Designing a nanobody against an alphaproteobacterial globin

How does a binder grip a surface that mixes oily side chains, exposed backbone and charged groups? This site on a globin from Alphaproteobacteria spans helices and loops, so a nanobody has to cover nonpolar patches while finding partners for any polar groups it shields from water.

The target sequence is: MATEAPALSPYDRIGGREVLRRITDRFYDLMDTDPAYAELRAMHAPDLSPMREALAGFLSGWCGGPRGWFEANPGKCMMSMHKPFPITRQTATQWADCMSRAIADAAPEDTEVADAMAQVLGQMAKGMARD

The starting nanobody is: QVQLVESGGGLVQPGGSLRLSCAASGRTSDDFDIQYMAWFRQAPGQGLEAVATIYIMLGLTYYADSVKGRFTISRDNSKNTLYLQMNSLRAEDTAVYYCAAASLMDPGADYWGQGTLVTVSS

Structure prediction before any mutation:
Amino acid sequence: MATEAPALSPYDRIGGREVLRRITDRFYDLMDTDPAYAELRAMHAPDLSPMREALAGFLSGWCGGPRGWFEANPGKCMMSMHKPFPITRQTATQWADCMSRAIADAAPEDTEVADAMAQVLGQMAKGMARD
Amino acid sequence: QVQLVESGGGLVQPGGSLRLSCAASGRTSDDFDIQYMAWFRQAPGQGLEAVATIYIMLGLTYYADSVKGRFTISRDNSKNTLYLQMNSLRAEDTAVYYCAAASLMDPGADYWGQGTLVTVSS
């Protein structure tokens, strides 16, 4: 018995697809241009366009919105997708800081959801470090 | 692969309290697997109403206006158990209550319990 997701999800509260897109675009713009993230940037391909799409889709389902990315990537989660990569405390910290800045710069109207996103995503990134 | 089993329903007088439980089995302890868990209810002759939801990864909750301030959704941190504490019960809360979970790992399938009846009557 399938039903619609409950109303007022964190996805809806953050501002849906458009705000998540602003967050992910800002995240990769910062990573690409700010020397504070040079080590993190070096882990990525020269063209970030596929990563912008992937992260926006992941965050959509993660926040309680459409799960299209997960339908296209069955059996995948944050941990399993990052197993083959050598994530260090340094690059995980850069990721967390960059994401926190991107969320703040996108200025979502619902600050409770924005603060929760920054905290949880930052903790998830740091939890993946293997050094 | 998630199985949900509700318990805690029964007959209670107006103004009383009940706590519903929903035991989840077959899922991993990794919270990345679940998008949300929720309690829905269906009163006789009515459609399904989402009464309380917890979005697992963000830890954020939602309540229907009809239950705000009276119902509390929560989870046991060390167990895969979802709770609904229902206080100040009213006759209009009479319904079959269902536990549900939406998986991130299998987004084509939502998981539902079989329901537990709550009757609020003097």
């Amino acid at each position: 018995m399938a039903t619609e997701a409950p109303a007022l999800s964190p996805y809806d509260r953050i501002g849906g697809r458009e705000v998540l897109r602003r967050i992910t675009d800002r995240f990769y713009d910062l990573m690409d241009t700010d020397p504070a993230y040079a080590e993190l940037r070096a882990m990525h391909a020269p063209d970030l366009s596929p990563m912008r799409e992937a992260l926006a889709g992941f965050l959509s389902g993660w926040c309680g919105g459409p799960r299209g990315w997960f339908e296209a990537n069955p059996g995948k989660c944050m941990m399993s997708m990052h197993k083959p990569f050598p994530i260090t405390r340094q690059t995980a910290t850069q990721w967390a800081d960059c994401m926190s800045r991107a969320i703040a710069d996108a200025a979502p109207e619902d600050t409770e959801v924005a603060d929760a996103m920054a905290q949880v995503l930052g903790q998830m990134a740091k939890g993946m470090a293997r050094d | 692969q998630v199985q949900l089993v509700e318990s805690g329903g029964g007959l209670v007088q107006p103004g009383g309290s009940l706590r519903l439980s929903c035991a989840a089995s077959g899922r991993t302890s990794d919270d990345f697997d679940i998008q949300y868990m929720a309690w829905f209810r269906q009163a006789p002759g009515q459609g399904l109403e989402a009464v309380a939801t917890i979005y697992i990864m963000l830890g954020l909750t939602y309540y229907a206006d009809s239950v705000k301030g009276r119902f509390t959704i929560s989870r046991d941190n060390s167990k895969n158990t979802l709770y609904l504490q229902m206080n100040s019960l009213r006759a209009e809360d009479t319904a079959v209550y269902y536990c549900a979970a939406a998986s991130l790992m299998d987004p084509g399938a939502d998981y539902w319990g079989q329901g537990t009846l709550v009757t609020v009557s003097s």

All structures here are modeled, and every effect on binding is a prediction drawn from them, not a measurement. Residues are numbered sequentially along each chain, not by an antibody scheme. Each candidate alters the current lead, at first the starting nanobody, whose binding loops are CDR1, CDR2 and CDR3.

1. Ala102 in the binder's CDR3 only grazes target Arg67. How does Ala102→Trp compare with the current lead? It probably underperforms by a wide margin. No reliable binding arrangement emerges, perhaps because the large indole ring cannot fit where a methyl group sat.

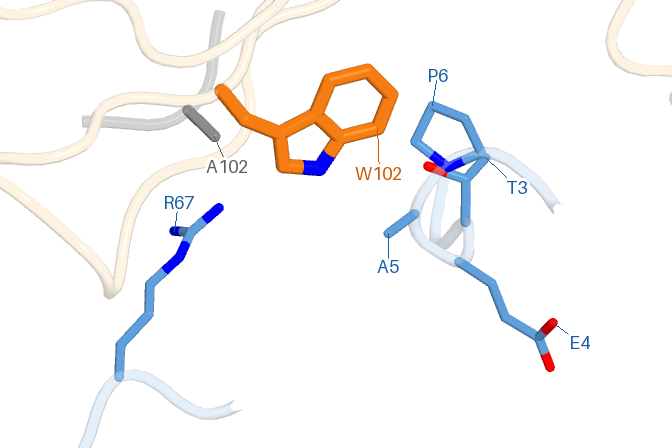
Ala102→Trp is shown near target Pro6 and Arg67, with the old side chain gray, the new one orange and target residues blue. Here and below, any dashes link polar atoms that lie close in one sampled model; a bond that most other predictions lack is treated as absent in the text.

2. Thr61 in CDR2 brushes target Arg13, while Ser103 in CDR3 hydrogen-bonds through its backbone to target Arg67. What is the predicted effect of Thr61→Ile + Ser103→Glu on binding? Strongly negative. The nanobody can no longer be placed with confidence. Glutamate might seem a natural partner for arginine, but the existing bond uses the main chain, so a new side chain need not point the same way. Either change could be responsible.

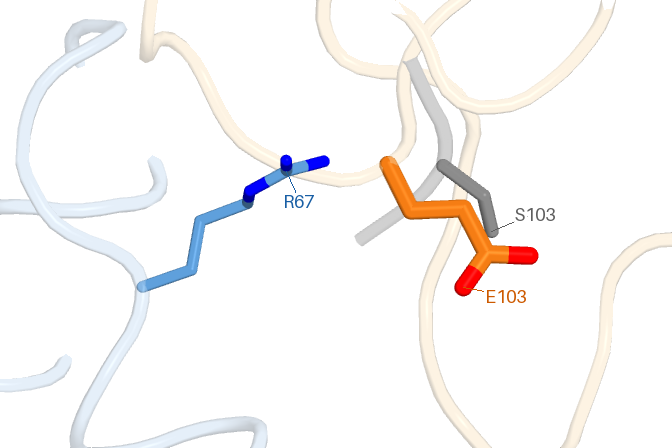
Ser103→Glu appears beside target Arg67, with the variant laid onto the earlier design's pose.

3. Gln35 in CDR1 hydrogen-bonds to the backbone of target Gly61 and Gly65 and touches Gly64 and Arg67. Tyr55 in CDR2 bonds to the backbone of target Pro6 and lies against Ser9, Pro10 and Gly64. How does Gln35→Asn + Tyr55→His fare? Far worse in the prediction, with no convincing complex. Both replacements can form hydrogen bonds, but both are shorter and may fail to reach their partners.

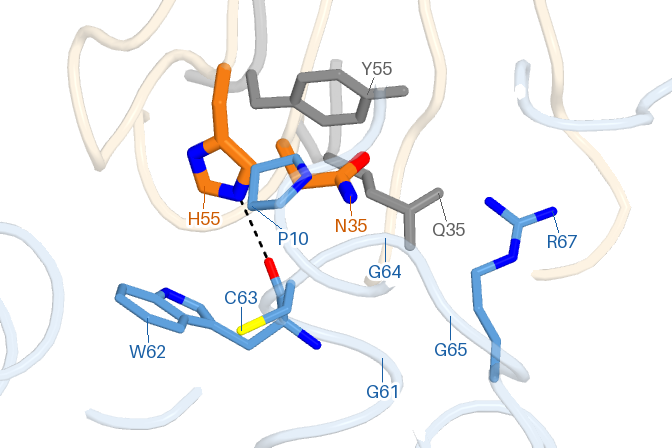
Gln35→Asn + Tyr55→His is shown with target Pro10, Gly61, Gly64 and Gly65.

4. Next to Ser103 and its backbone bond to target Arg67, binder Leu104 rests against target Gly61, Arg67 and Phe70. How does Ser103→Gly + Leu104→Trp measure up? It probably falls far short of the current lead, and its position on the target is uncertain. Glycine may loosen the loop, tryptophan may crowd the site, or both.

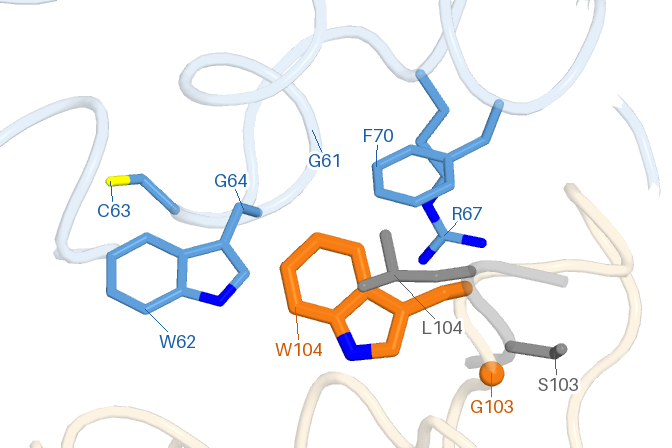
Ser103→Gly + Leu104→Trp is drawn with target Gly61, Arg67 and Phe70.

5. Met105 in CDR3 leans on target Gly75. What is the predicted effect of Met105→Asp? Positive. This candidate becomes the current lead. Asp105 only skims Gly75, while binder Ala50 and Tyr62 gain contacts with target Pro6 and Ala7, respectively. A charged side chain may suit this lightly engaged position better than an oily one, though the local contacts do not explain the gain.

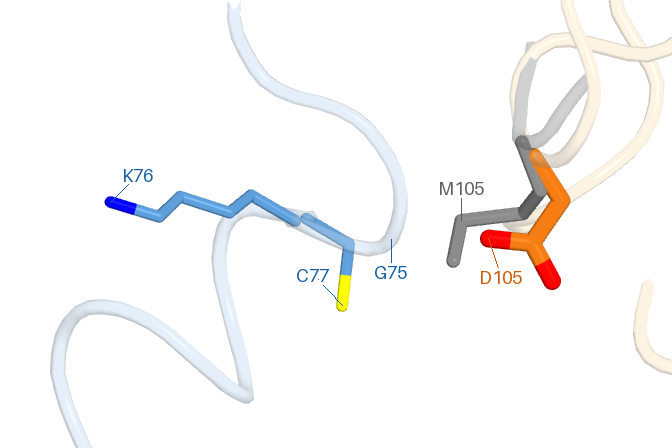
Met105→Asp is shown with target Gly75, Lys76 and Cys77.

6. Asp110 in CDR3 forms a salt bridge with target Arg67. How does Asp110→Tyr fare? It is predicted to fare far worse, and no dependable complex forms. Tyrosine can stack against arginine, but it is bulky and neutral, and probably cannot replace the charge pairing.

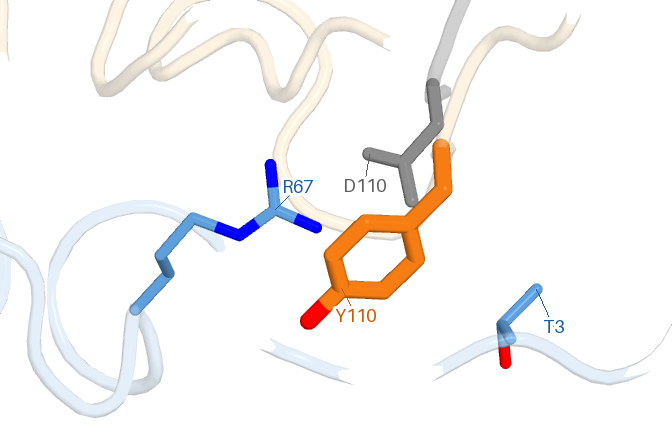
Asp110→Tyr appears with target Thr3 and Arg67.

7. With that same salt bridge to target Arg67 as the starting point, how does Asp110→Arg compare? It probably underperforms badly. The model finds no clear way for it to dock. The change removes the acid and puts like charges close together, and both replacements at this position suggest that the negative charge matters.

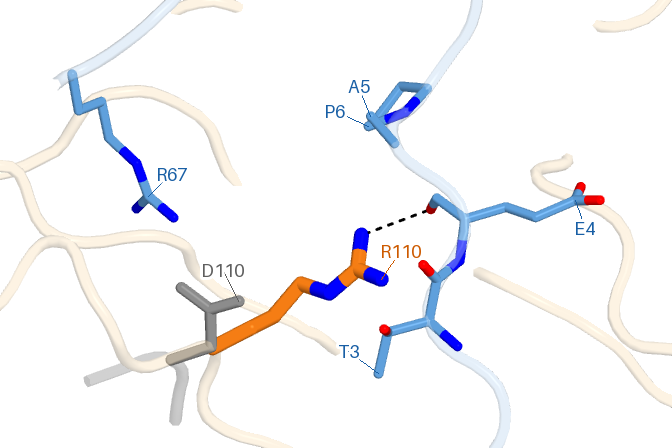
Asp110→Arg is drawn with target Thr3 through Pro6 and Arg67.

8. In CDR1, Phe32 touches target Met124, and Tyr36 covers target Ala5 and Pro6. What is the expected effect of Phe32→Trp + Tyr36→Trp? Neutral. The current lead stays. Trp32 makes no lasting contact, while Trp36 keeps Pro6. This suggests that the Met124 contact is dispensable and that another aromatic ring can serve at position 36.

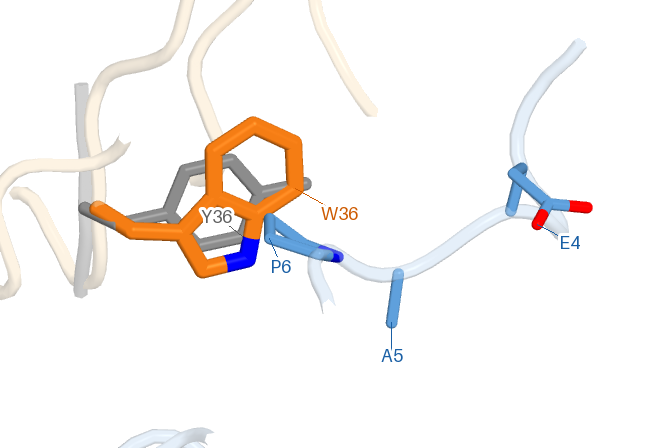
Tyr36→Trp is shown with target Glu4, Ala5 and Pro6.

9. In CDR3, Asp105 and Gly108 make only glancing contact with target Gly75 and Arg67, respectively. How does Asp105→Arg + Gly108→Pro fare? It is predicted to fare better, and both changes are carried forward. Arg105 still just grazes Gly75, but Pro108 sits against target Arg67, Phe70 and Glu71. Elsewhere, binder Phe40 reaches target Pro6, binder Tyr36 leaves target Ala5, and binder Tyr55 loses its hydrogen bond. Proline plausibly adds contact surface and stiffens the loop, although its share of the gain is not isolated.

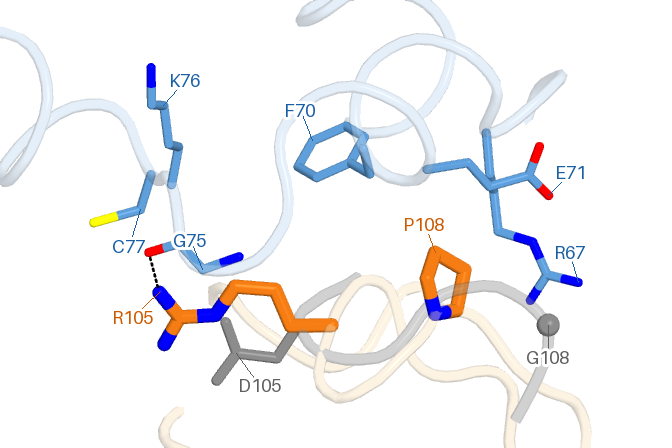
Asp105→Arg + Gly108→Pro appears with target Arg67, Phe70, Glu71 and Gly75.

10. Binder Tyr55 still lies against target Ser9, Pro10 and Gly64. How does Tyr55→Trp compare with the current lead? It probably matches it, and the change is not kept. Trp55 holds those contacts and adds target Pro6, but binder Ser103 loses its backbone bond to target Arg67. The gain and loss may cancel.

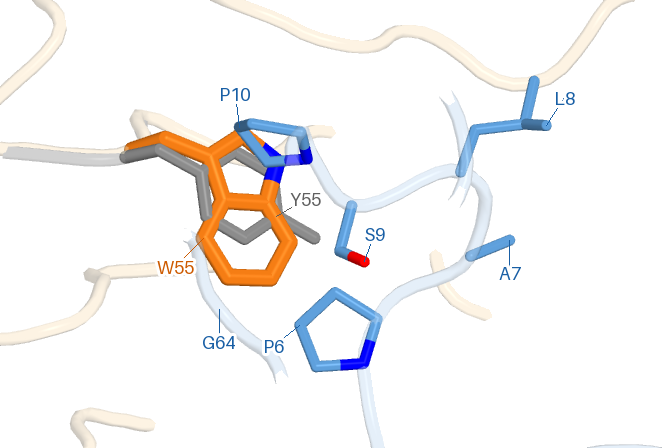
Tyr55→Trp is shown with target Pro6, Ser9, Pro10 and Gly64.

11. Binder Gln35 bonds to the backbone of target Gly61 and Gly65. What is the predicted effect of Gln35→His? Sharply negative. No trustworthy binding arrangement remains. Hydrogen bonds depend on distance and direction, and a rigid imidazole ring probably cannot reproduce the reach of glutamine's flexible side chain.

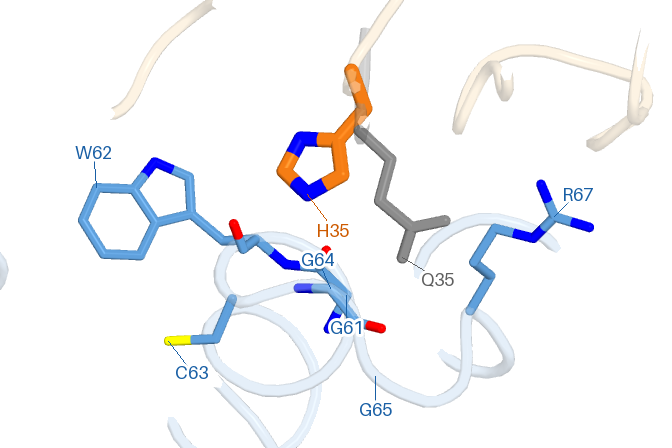
Gln35→His is drawn with target Gly61 through Gly65 and Arg67, with the variant laid onto the earlier design's pose.

12. Ser29 in CDR1 has no persistent contact with the target, while binder Tyr55 meets target Ser9, Pro10 and Gly64. How does Ser29→Phe + Tyr55→Trp fare? Better, by prediction, and it becomes the current lead. Trp55 again adds target Pro6, Phe29 finds no steady partner, and binder Phe32 leaves target Met124. Since tryptophan alone makes little difference, Phe29 seems to contribute, at least in this pairing. The contacts do not show how.

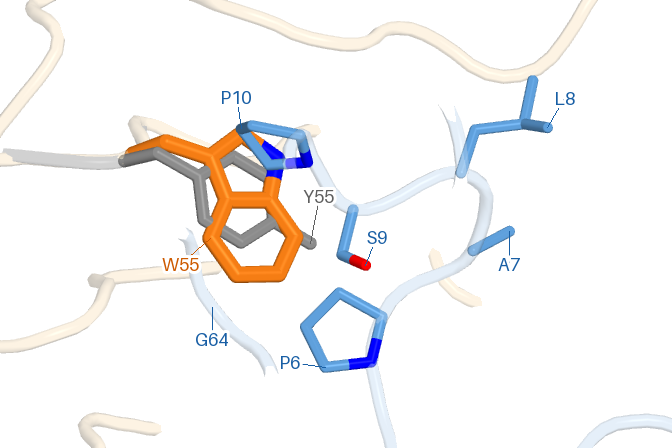
Tyr55→Trp appears with target Pro6 through Pro10 and Gly64.

13. Thr53 in CDR2 touches target Pro6. How does Thr53→Met measure up? It probably underperforms the current lead. Met53 has no stable contact, binder Tyr36 also loses Pro6, and binder Phe40 loses target Glu4 and Ala5, although binder Leu48 picks up target Met1. The longer side chain may push the target's N-terminal segment out of place.

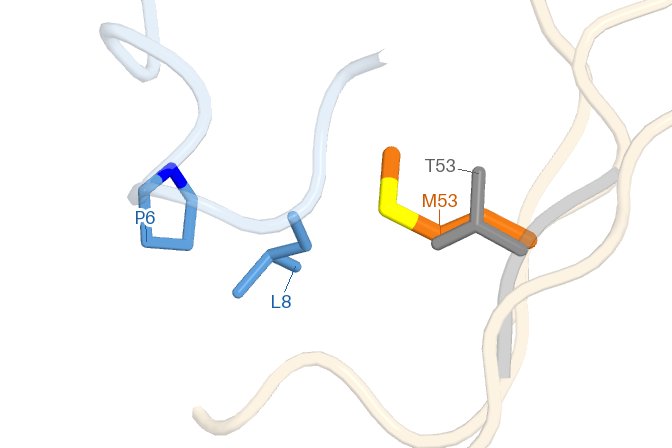
Thr53→Met is shown with target Pro6 and Leu8.

14. Binder Tyr36 also rests on target Pro6. What is the expected effect of Tyr36→Lys on binding? Strongly negative. Lys36 makes no lasting contact, and neighboring Gln35 loses its bond to target Gly65 and its contact with Arg67. Binder Phe40 leaves target Ala5, while binder Phe32 regains target Met124. An aromatic face suits a proline ring, and a flexible, charged lysine is probably a poor substitute.

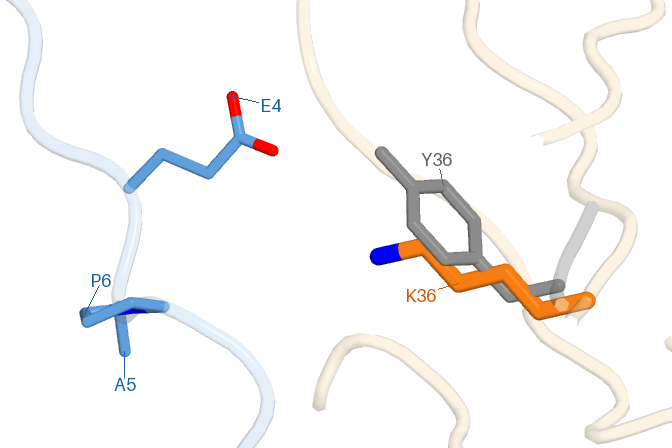
Tyr36→Lys is drawn with target Glu4, Ala5 and Pro6.

15. Leu58 in CDR2 nestles among target Pro10, Trp62, Cys63, Ala116 and Met117, and binder Leu104 meets target Gly61, Arg67 and Phe70. How does Leu58→Ile + Leu104→Tyr fare? It is predicted to fare far worse. Ile58 loses Cys63 and binder Leu60 loses Pro10, even as Tyr104 adds Trp62. Isoleucine's branch near the backbone may spoil a close fit, or tyrosine may be too bulky. The pair does not separate these possibilities.

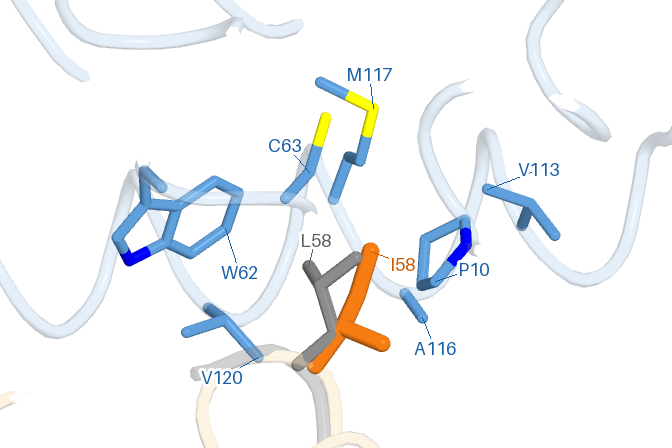
Leu58→Ile appears with target Pro10, Trp62, Cys63, Ala116 and Met117.

16. Binder Gln35 bonds to the backbone of target Gly61 and Gly65, and binder Pro108 lies against target Arg67, Phe70 and Glu71. How does Gln35→Asn + Pro108→Gly compare? It probably trails the current lead by a long way, with no well-defined complex. A shorter amide may miss the backbone, while glycine gives up proline's ring and rigidity.

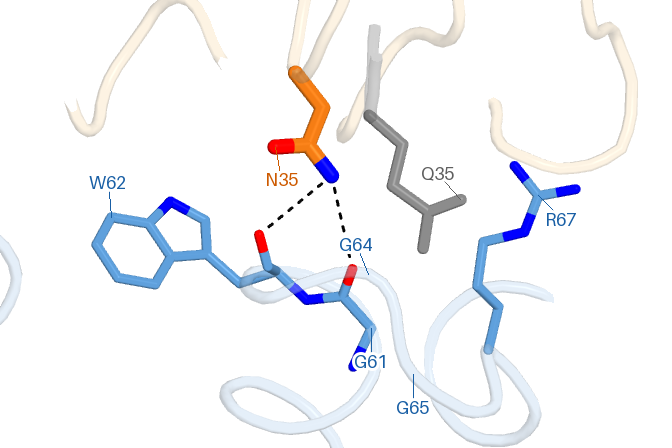
Gln35→Asn is shown with target Gly61, Gly64, Gly65 and Arg67.

17. Binder Tyr36 covers target Pro6, and binder Pro108 meets target Arg67, Phe70 and Glu71. How does Tyr36→Met + Pro108→Leu fare? Far worse in the prediction, and the nanobody has no reliable placement. Both changes trade a ring for a flexible nonpolar chain, so oiliness alone is probably not enough at one or both positions.

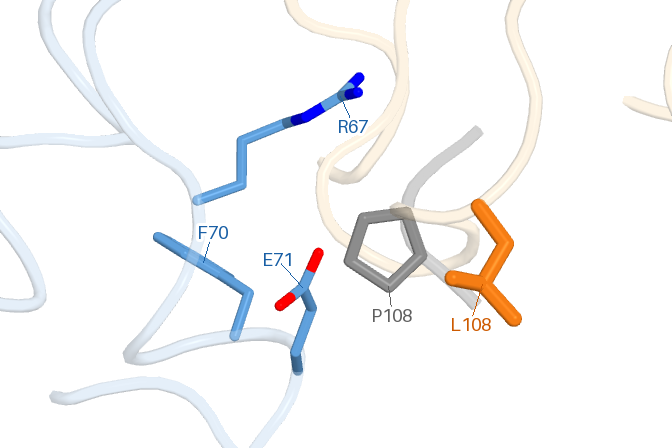
Pro108→Leu is drawn with target Arg67, Phe70 and Glu71, with the variant laid onto the earlier design's pose.

The best design is candidate 12, which differs from the start by Ser29→Phe + Tyr55→Trp + Met105→Arg + Gly108→Pro. It is predicted to be a far better binder than the starting nanobody, and its interface is modeled with confidence.

Its sequence is: QVQLVESGGGLVQPGGSLRLSCAASGRTFDDFDIQYMAWFRQAPGQGLEAVATIWIMLGLTYYADSVKGRFTISRDNSKNTLYLQMNSLRAEDTAVYYCAAASLRDPPADYWGQGTLVTVSS

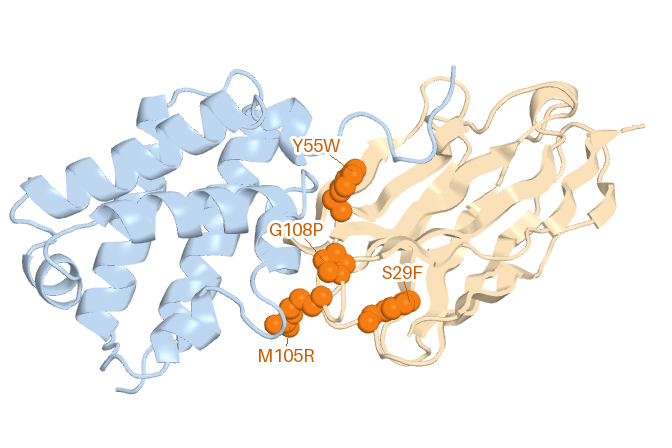
The whole final complex shows the target in pale blue and the binder in pale orange, with side chains that differ from the start as orange spheres.

So what does this target want from a binder? Around target Arg67, the predictions favor an acid at binder position 110, a backbone hydrogen bond from Ser103, and compact nonpolar contacts from Leu104 and Pro108, which also reach target Phe70. For the backbone of target Gly61 and Gly65, they favor glutamine at binder position 35.

Along the target's N-terminal segment, they favor aromatic rings at binder positions 36 and 55 and a small threonine at 53, supported by Tyr62 and the framework residues Phe40, Leu48 and Trp112. Binder Met57, Leu58 and Leu60 cover the nonpolar patch around target Pro10, Trp62 and Ala116. Binder position 105 accepts either charge, and Phe29 is favored alongside Trp55 despite having no steady contact.

The predictions argue against removing the acid at binder position 110, or placing tryptophan at 102, histidine at 35, lysine at 36 or methionine at 53. On the weaker evidence of paired changes, they also discourage shortening Gln35 or replacing Leu58, Ser103, Leu104 or Pro108.